# Antibody recognition of a Streptomyces helix-turn-helix regulator

The target is a helix-turn-helix transcriptional regulator from an unclassified Streptomyces.

Target sequence (residues unprefixed): MRYRLFQPQRLRMLMERTGDGSEVNIRALAKAAGVHSSRIGELLSGRQHTTSARIAEKVAARCGVDLLVLWVPAGRTTSSVAGPAAGAPGTTAVSR

Starting Fv (heavy chain H:, light chain L:, each numbered sequentially): VH: EVQLVESGGGLVQPGGSLRLSCSASGFTFSKHAMHWVRQVPGKGLVWISFTNSDGSKTAYADSVRGRFIISRDNAKNTLYLEMNNLRGEDTAVYYCARQKYSLIDWGQGTLVTVSS VL: DIQLTQSPDSLAVSLGERATINCKSSQSVFRSKYQLNFLNWYQQRPGQPPRLLIHWGLFRASGVPDRFSGSGFGTDFTLTITSLQAEDVAIYYCQQGYSTVRTFGQGTKLEIK

Folding the sequences together gives this model.
């Protein structure tokens, strides 16, 4: 199951105001998520939009928020709708 | 485990002063904005003041601006509220609260009674 | 200052039933930069300090049962409690974090009928 970052600005805001202190820098977030710092940087810049469920969950947990504060389920949906596409199998997503 | 313990409340005459303390443990105090919120017994919550993580930024409700001073000592993990020129309407339970995105942790409160 | 008005001031609901509490803000608490409403809900049980339930209008805080939900946008917000339990007897407050000067609603007292 993959997730798409809802918007980089929200993640940036949470990094400035969250964690076990006021701020979580890119390095700390990458460590918590078990990824290289470049992966976090790409999410923040918008060069990368999606990640695995495991990484999305760890990022949200490190920011101290529920998964859906930062992430929406990603699938091969028609473009414009943020919610699940009608008829997508197993999306159920997955159905949320 | 996060703990916030307020102290310094008590009975004071109108025009008097008090200094409240909030002792913090279980988190990195120096990385969090902190707030004071009060509640008149039997009434609602009223926000009073906040200070950011290093104490360089503060804000106050209009009702206390110029009379109350929020401060913090990050070396002692302690938040303070200096209350001057106290009035009857300042009688309340005073809570300290830790900010993450919202006021996520609260102390048990200390009672301040302003009475002649 | 942003004024928050809750309704009703009090309500009584039978165990297992649904409670609905509304909060109206004197101005929008929505920030388009983040696509978030800066509106929170707190629970205060008798003799206890407040406890965060919902932040940003919609999202449950950690450890809050899923029978609590928040909805709304801009100026109008609702806290819904389904399958009401005895431990839900409390006063509920909305609070805005939009402005530097924070404000709370006046509170809504929830009782078991």
């Amino acid at each position: 199951m993959r997730y798409r970052l809802f918007q980089p600005q929200r993640l940036r805001m949470l990094m400035e105001r969250t964690g076990d202190g006021s701020e979580v820098n890119i390095r700390a977030l990458a460590k918590a998520a078990g990824v290289h710092s470049s992966r976090i940087g790409e999410l923040l810049s918008g060069r990368q939009h999606t990640t695995s469920a495991r990484i999305a969950e760890k990022v949200a947990a490190r920011c101290g928020v529920d998964l859906l504060v930062l992430w929406v389920p990603a699938g091969r949906t028609t473009s414009s709708v943020a919610g699940p596409a009608a008829g997508a199998p197993g999306t159920t997503a997955v159905s949320r | 485990e996060v703990q916030l313990v307020e102290s310094g409340g008590g009975l004071v005459q109108p025009g008097g002063s008090l200094r409240l303390s909030c002792s913090a443990s279980g988190f990195t105090f120096s990385k969090h904005a902190m707030h004071w919120v009060r509640q008149v017994p039997g009434k609602g919550l009223v926000w009073i003041s906040f200070t950011n993580s290093d104490g360089s930024k503060t804000a106050y409700a209009d009702s206390v601006r110029g009379r109350f001073i929020i401060s913090r000592d990050n070396a002692k993990n302690t938040l303070y509220l200096e209350m001057n020129n106290l009035r009857g309407e300042d009688t309340a339970v005073y809570y300290c609260a830790r900010q993450k995105y919202s006021l996520i942790d609260w102390g048990q409160g200390t009672l301040v009674t302003v009475s002649s | 200052d942003i004024q928050l008005t809750q309704s009703p001031d009090s309500l009584a609901v039978s165990l297992g039933e649904r409670a609905t509490i509304n909060c109206k803000s004197s101005q929008s608490v929505f920030r388009s930069k983040y696509q978030l409403n800066f509106l929170n809900w707190y629970q205060q049980r008798p003799g206890q300090p407040p406890r965060l339930l919902i932040h940003w209008g919609l999202f449950r805080a950690s450890g809050v049962p899923d029978r609590f939900s928040g909805s709304g946008f801009g100026t109008d917000f609702t806290l819904t409690i389904t399958s009401l339990q005895a431990e839900d007897v409390a006063i509920y407050y909305c609070q805005q974090g939009y402005s530097t000067v924070r404000t709370f609603g006046q509170g809504t007292k929830l009782e078991i009928k």

All structures and outcomes here are computed rather than measured, and real binding may differ.

## Trial 1: H:Lys31 to Pro, L:Tyr34 to Asp

These substitutions give a far poorer predicted binder than the starting design. Originally, H:Lys31 hydrogen-bonds through its backbone to Ser22, and L:Tyr34 lies against Met13. Proline lacks a backbone NH and aspartate covers methionine poorly, so either could be responsible, but the variant cannot be placed reliably.

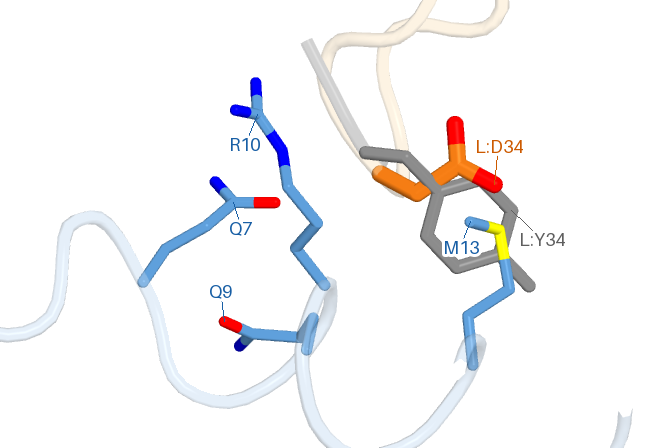
L:Tyr34 to Asp is overlaid on the earlier pose near Arg10 and Met13, with the old side chain gray, the new orange and target residues blue. Dashes in these pictures mark polar contacts in a single prediction; the text counts only contacts that most of the models share.

## Trial 2: H:His32 to Phe, H:Lys100 to Phe, L:Phe30 to Leu, L:Phe38 to Leu

By the score, this variant is inferior to the start. H:His32 and H:Lys100 originally rest against Gly21 and Gly19, while the two light-chain residues make little or no contact. This glycine-rich loop may prefer polar partners, though no dependable pose emerges to show it.

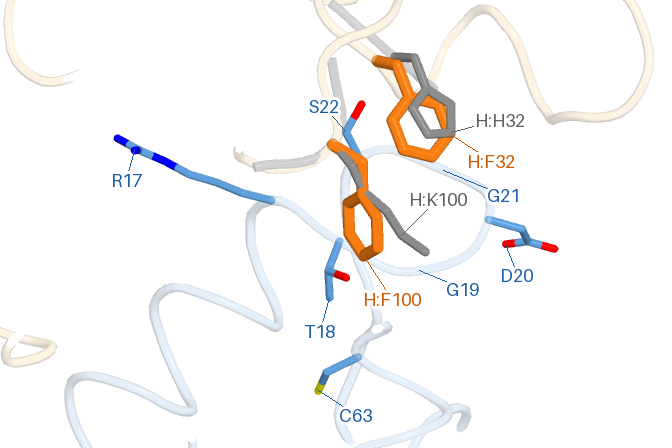
H:Lys100 to Phe and H:His32 to Phe are overlaid on the earlier pose beside Gly19 and Gly21.

## Trial 3: H:Gln99 to Glu, H:Lys100 to Asn, L:Gln35 to Tyr, L:Leu58 to Ser

The result is a better predicted binder and becomes the current lead. Where H:Gln99 had no persistent contact, glutamate forms a salt bridge with Arg17. H:Asn100 keeps the packing against Gly19 and adds hydrogen bonds to Arg17 and the backbone of Thr18 and Gly19. L:Tyr35 retains glutamine's contacts with Phe6 and Arg10, and L:Ser58 stays unengaged.

As the pose shifts, H:Lys31 pairs with Glu23 and H:Arg98 bonds to the Asp20 backbone. The polar network around Arg17 plausibly explains the gain, although no substitution is isolated.

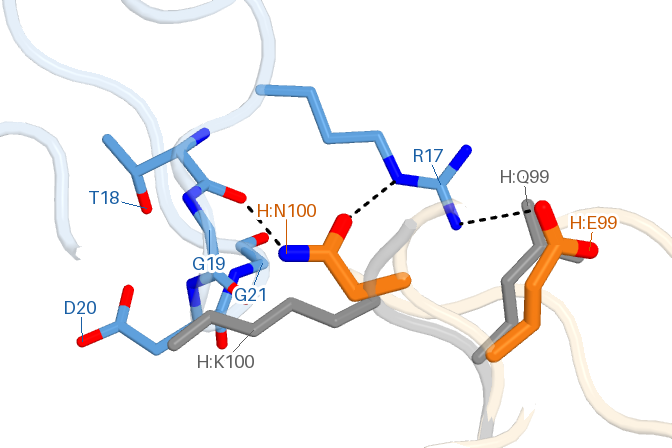
H:Lys100 to Asn and H:Gln99 to Glu appear by Arg17 and Gly19, with the old binder overlaid on the new pose.

## Trial 4: H:His32 to Ala, H:Asn100 to Asp, H:Tyr101 to Gly, H:Ile104 to Gln

Against the current lead, this design is far inferior by the score. It has no trustworthy pose, but glycine necessarily removes the ring covering Met13, Leu14 and Arg17. Aspartate also lacks asparagine's side-chain donor, which may disrupt bonding to the target loop.

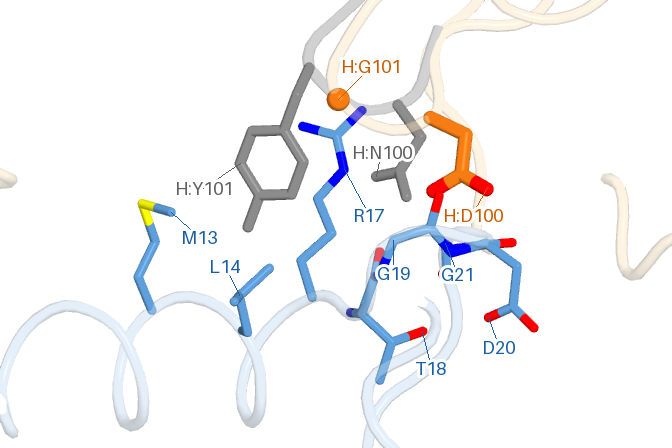
H:Asn100 to Asp and H:Tyr101 to Gly are overlaid on the earlier pose near Met13, Arg17 and Gly19.

## Trial 5: H:Arg98 to His, H:Glu99 to Gln, L:Lys33 to Gln, L:Tyr34 to Asp

A much poorer predicted binder results. The substitutions remove the charge facing Arg17 and the ring against Gln9 and Met13, and may disturb the bond from H:Arg98 to Asp20. No reliable pose shows which loss matters.

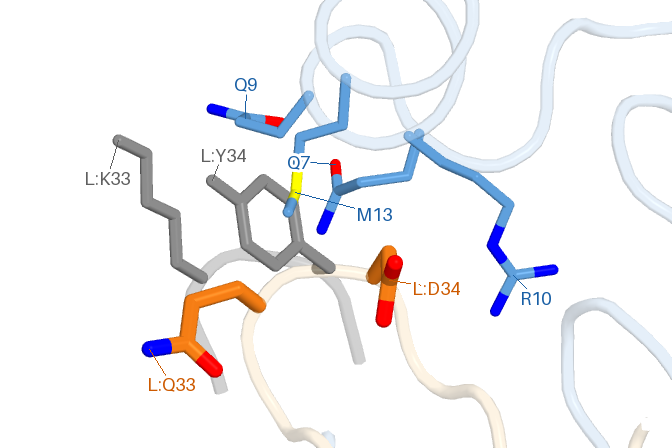
L:Tyr34 to Asp and L:Lys33 to Gln appear beside Gln9 and Met13.

## Trial 6: H:His32 to Phe, L:Arg102 to Trp

This pair is far inferior by the score. In the current lead, H:His32 meets Gly21, while L:Arg102 has no lasting target contact. Tryptophan could disturb the antibody's own loops, but the variant's placement is uncertain and the cause remains open.

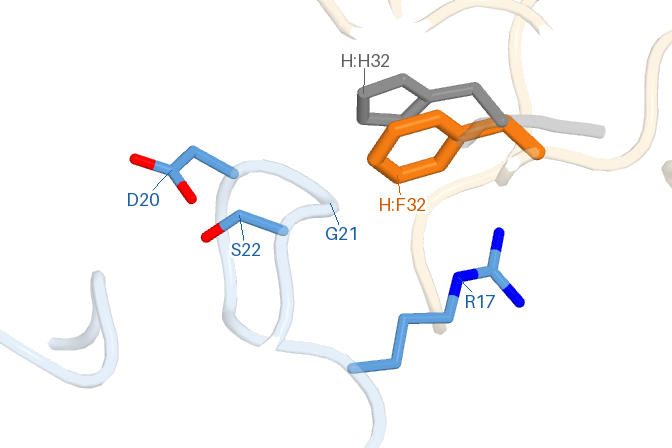
H:His32 to Phe is overlaid on the earlier pose near Asp20 and Gly21.

## Trial 7: H:Asn100 to Gln, L:Tyr35 to Asn

The variant is a far poorer predicted binder. Glutamine, just one methylene longer, loses the hydrogen bonds to Arg17, Thr18 and Gly19 in a shifted pose, suggesting that reach matters. L:Asn35 keeps its backbone bond to Arg10 but gives up Phe6.

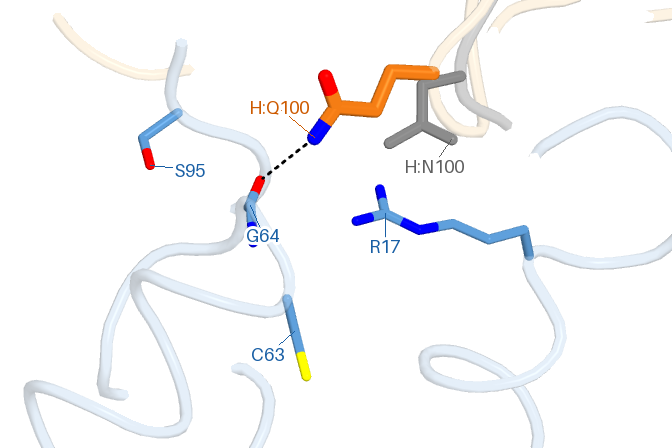
H:Asn100 to Gln appears near Arg17, Cys63 and Gly64, with the old binder overlaid on the new pose.

## Trial 8: H:Tyr101 to Asp, L:Ser58 to Ile

Together these are inferior by the score. Aspartate only grazes Leu14 and Arg17, where tyrosine packed, and H:Asn100 loses its bonds to Arg17 and Gly19 as the pose moves. A new backbone bond between L:Ile58 and Ala93 apparently cannot compensate.

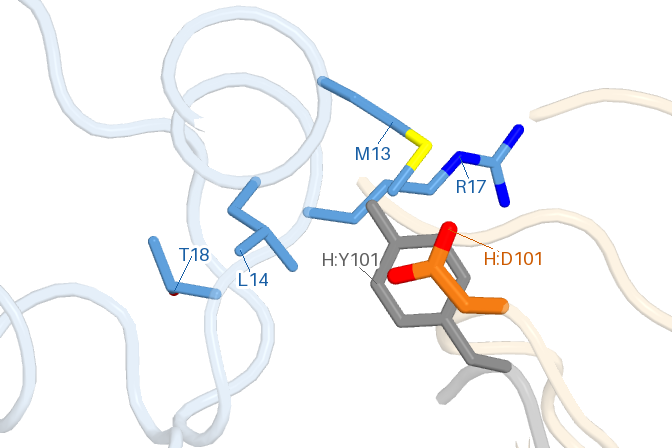
H:Tyr101 to Asp is shown with Met13, Leu14 and Arg17.

## Trial 9: L:Lys33 to Thr, L:Ser58 to Asn

This design is a poorer predicted binder than the current lead. L:Thr33 trades packing against Gln9 for a backbone hydrogen bond to Gln7, and L:Asn58 merely brushes Ala86 and Gly87. Lysine's long aliphatic stem may be the more useful contact.

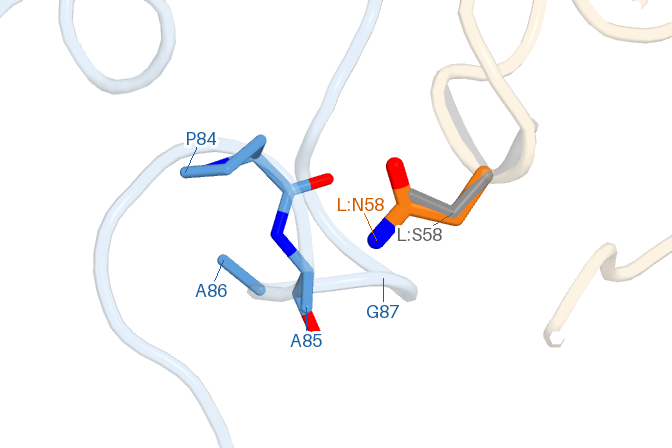
L:Ser58 to Asn appears by Ala86 and Gly87, with the old binder overlaid on the new pose.

## Trial 10: H:His32 to Ser, H:Glu99 to Gln, H:Asn100 to Gln, L:Phe38 to Tyr

By the score, the combination is far inferior. The antibody docks differently, with H:Gln100 bonding to Asp66 and L:Tyr38 lying against Met13. These contacts seem a poor exchange for the Arg17 salt bridge and the bonds to Thr18 and Gly19.

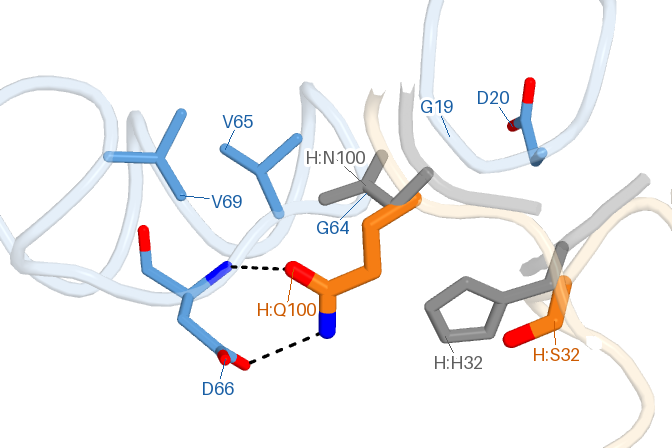
H:Asn100 to Gln and H:His32 to Ser appear with Asp66 and Asp20, the old binder overlaid on the new pose.

## Trial 11: H:Ala33 to Tyr, H:Tyr101 to Trp

The pair yields a far better predicted binder, which becomes the current lead. H:Tyr33 packs against Arg17, which alanine scarcely reached. H:Trp101 still covers Met13 and Arg17 and bonds to the latter's backbone, while Leu14 passes to L:Trp56.

Aromatic faces suit arginine's flat, charged head and aliphatic stem, so enclosing Arg17 probably helps, though neither substitution is tested alone. The gain comes despite a shift that breaks the bonds from H:Lys31 to Glu23, H:Arg98 to Asp20 and H:Asn100 to Arg17. H:Lys31 now rests against Gly21 and Ser22.

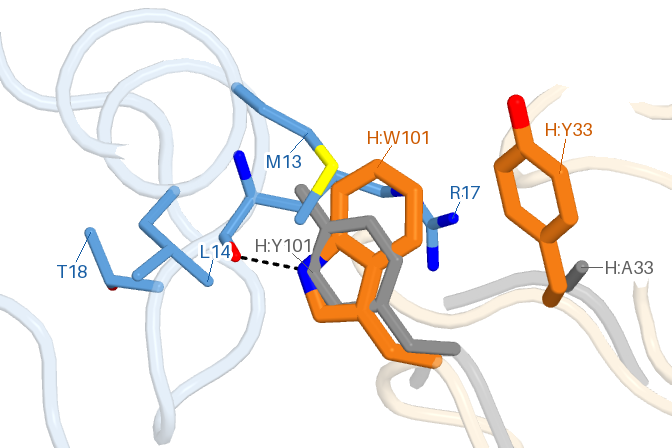
H:Tyr101 to Trp and H:Ala33 to Tyr are shown with Met13 and Arg17.

## Trial 12: H:Glu99 to Tyr, L:Arg60 to Glu

Compared with the new lead, this variant is far inferior by the score. Tyrosine still touches Arg17 but forfeits the salt bridge, suggesting that another ring cannot replace the charge. L:Glu60, like the arginine before it, only skims Asp66, although repulsion there could contribute.

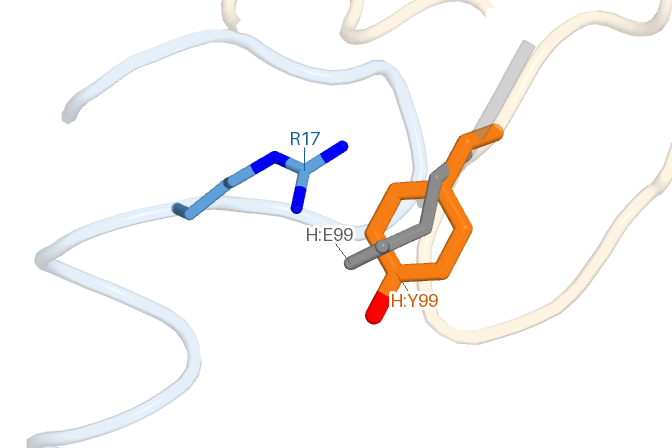
H:Glu99 to Tyr is shown beside Arg17.

## Trial 13: L:Tyr34 to Ser, L:Asn37 to Tyr

These substitutions make a poorer predicted binder. L:Ser34 keeps the backbone bond to Arg10 and packs there, but leaves Gln9 and Met13. L:Tyr37 swaps a hydrogen bond to the Ala86 backbone for contact with Pro84. Either exchange could account for the decline.

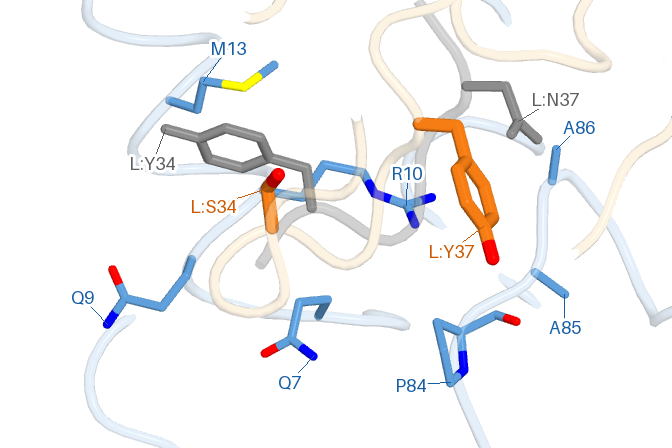
L:Tyr34 to Ser and L:Asn37 to Tyr appear with Arg10, Met13, Pro84 and Ala86.

## Trial 14: H:Tyr33 to Phe, H:Arg98 to Phe

The design proves far inferior by the score. H:Phe33 still lies against Arg17, and replacing H:Arg98 removes only a glancing contact with Gly19. H:Lys31 loses its packing against Gly21 and Ser22 as the pose shifts, but the contacts hardly explain so large a drop.

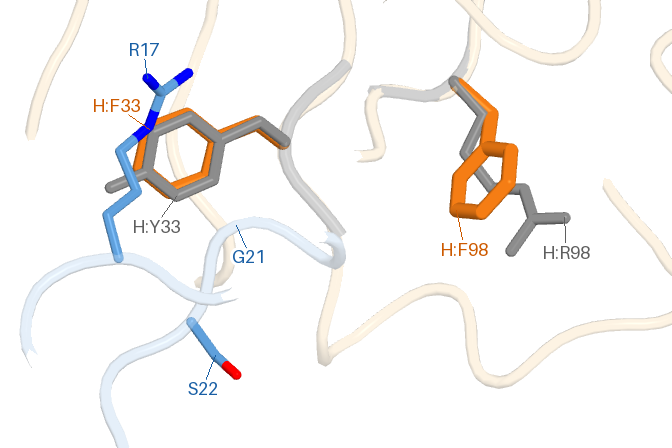
H:Tyr33 to Phe and H:Arg98 to Phe appear near Arg17 and Gly21, with the old binder overlaid on the new pose.

## Trial 15: H:Glu99 to Gln, L:Tyr35 to Asn

Here the outcome is a much poorer predicted binder. Glutamine preserves glutamate's size but loses the Arg17 salt bridge. L:Asn35 keeps its backbone bond to Arg10 while surrendering Phe6, Ala88 and Pro89. Both charge and nonpolar coverage may matter.

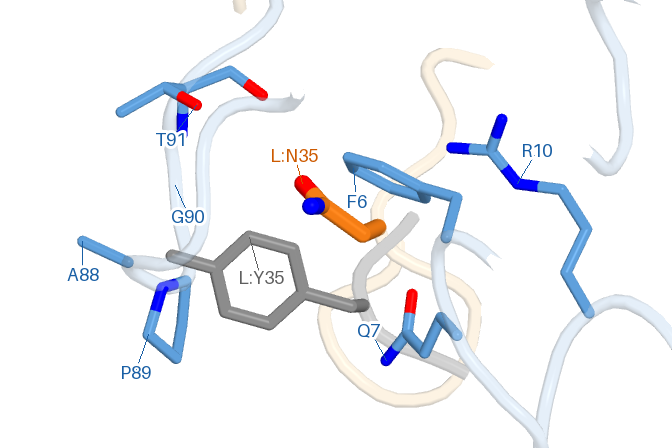
L:Tyr35 to Asn is shown among Phe6, Arg10, Ala88 and Pro89.

## Trial 16: H:His32 to Tyr, L:Tyr35 to Asp, L:Asn37 to Leu, L:Phe59 to Met

This set is far inferior by the score. L:Asp35 loses Ala88 and Pro89, L:Leu37 loses the bond to Ala86, and L:Met59 exchanges Ala85 for Leu68. H:Tyr32 gains a backbone bond with Asp20, but H:Asn100 loses its bond to Thr18. Releasing the alanine-rich loop is a plausible cost.

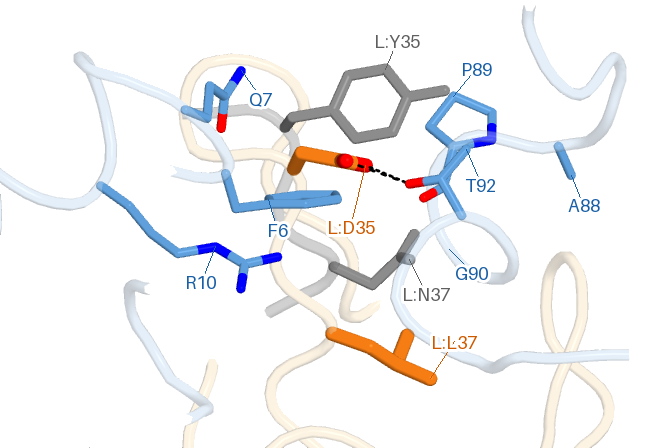
L:Tyr35 to Asp and L:Asn37 to Leu appear with Phe6, Ala88 and Pro89.

## Trial 17: H:Glu99 to Arg, L:Arg60 to Tyr

Relative to the current lead, this is a far poorer predicted binder. No credible pose is found. L:Arg60 had only marginal contact with Asp66, so the likelier cause is a positive charge replacing the acidic partner of Arg17.

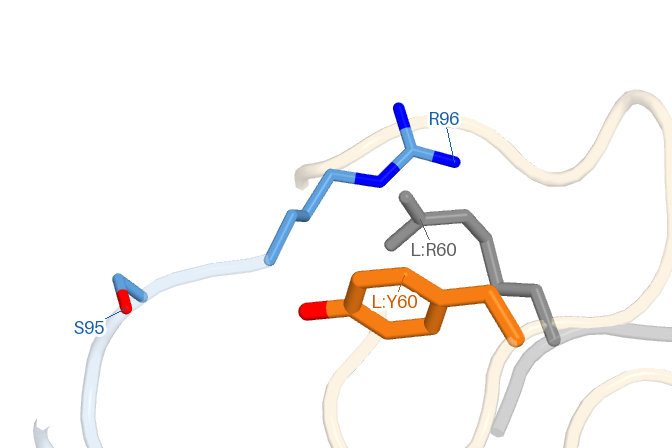
L:Arg60 to Tyr is shown with Ser95 and Arg96.

## What the target wants from a binder

The best design comes from trial 11 and also carries the substitutions of trial 3. It is far superior to the start by the score, and its interface is predicted with confidence.

Final sequence: VH: EVQLVESGGGLVQPGGSLRLSCSASGFTFSKHYMHWVRQVPGKGLVWISFTNSDGSKTAYADSVRGRFIISRDNAKNTLYLEMNNLRGEDTAVYYCARENWSLIDWGQGTLVTVSS VL: DIQLTQSPDSLAVSLGERATINCKSSQSVFRSKYYLNFLNWYQQRPGQPPRLLIHWGSFRASGVPDRFSGSGFGTDFTLTITSLQAEDVAIYYCQQGYSTVRTFGQGTKLEIK

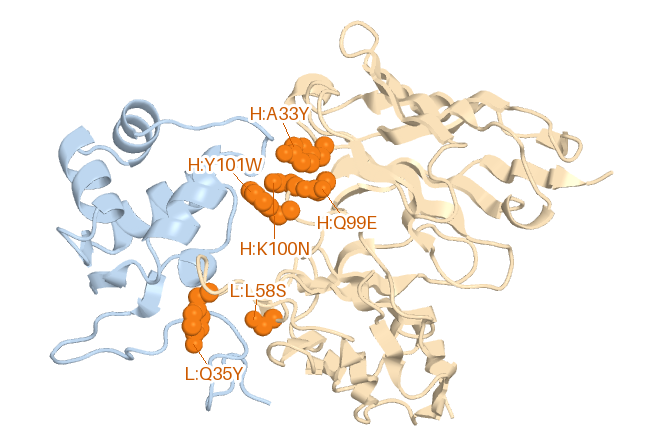
The final complex shows the target in pale blue, the binder in pale orange and side chains changed from the start as orange spheres.

The predictions favor surrounding Arg17 with an acid, H:Glu99, and aromatic rings, H:Tyr33 and H:Trp101. Alongside, the short amide of H:Asn100 bonds to the backbone of Thr18 and Gly19, while H:Lys31 and H:His32 follow the loop from Asp20 to Ser22.

On the light chain they favor broad, largely nonpolar side chains: L:Tyr34, L:Leu36 and L:Trp56 around Met13, L:Tyr35 against Phe6, Ala88 and Pro89, and L:Phe59 against Val69 and Ala85. The small polar L:Asn37 and L:Ser58 bond to the Ala86 backbone.

They disfavor designs that neutralize or reverse H:Glu99, lengthen H:Asn100, replace H:His32, or exchange the contacting rings for small or acidic residues. Because every trial combines substitutions, these preferences remain inferences about individual positions.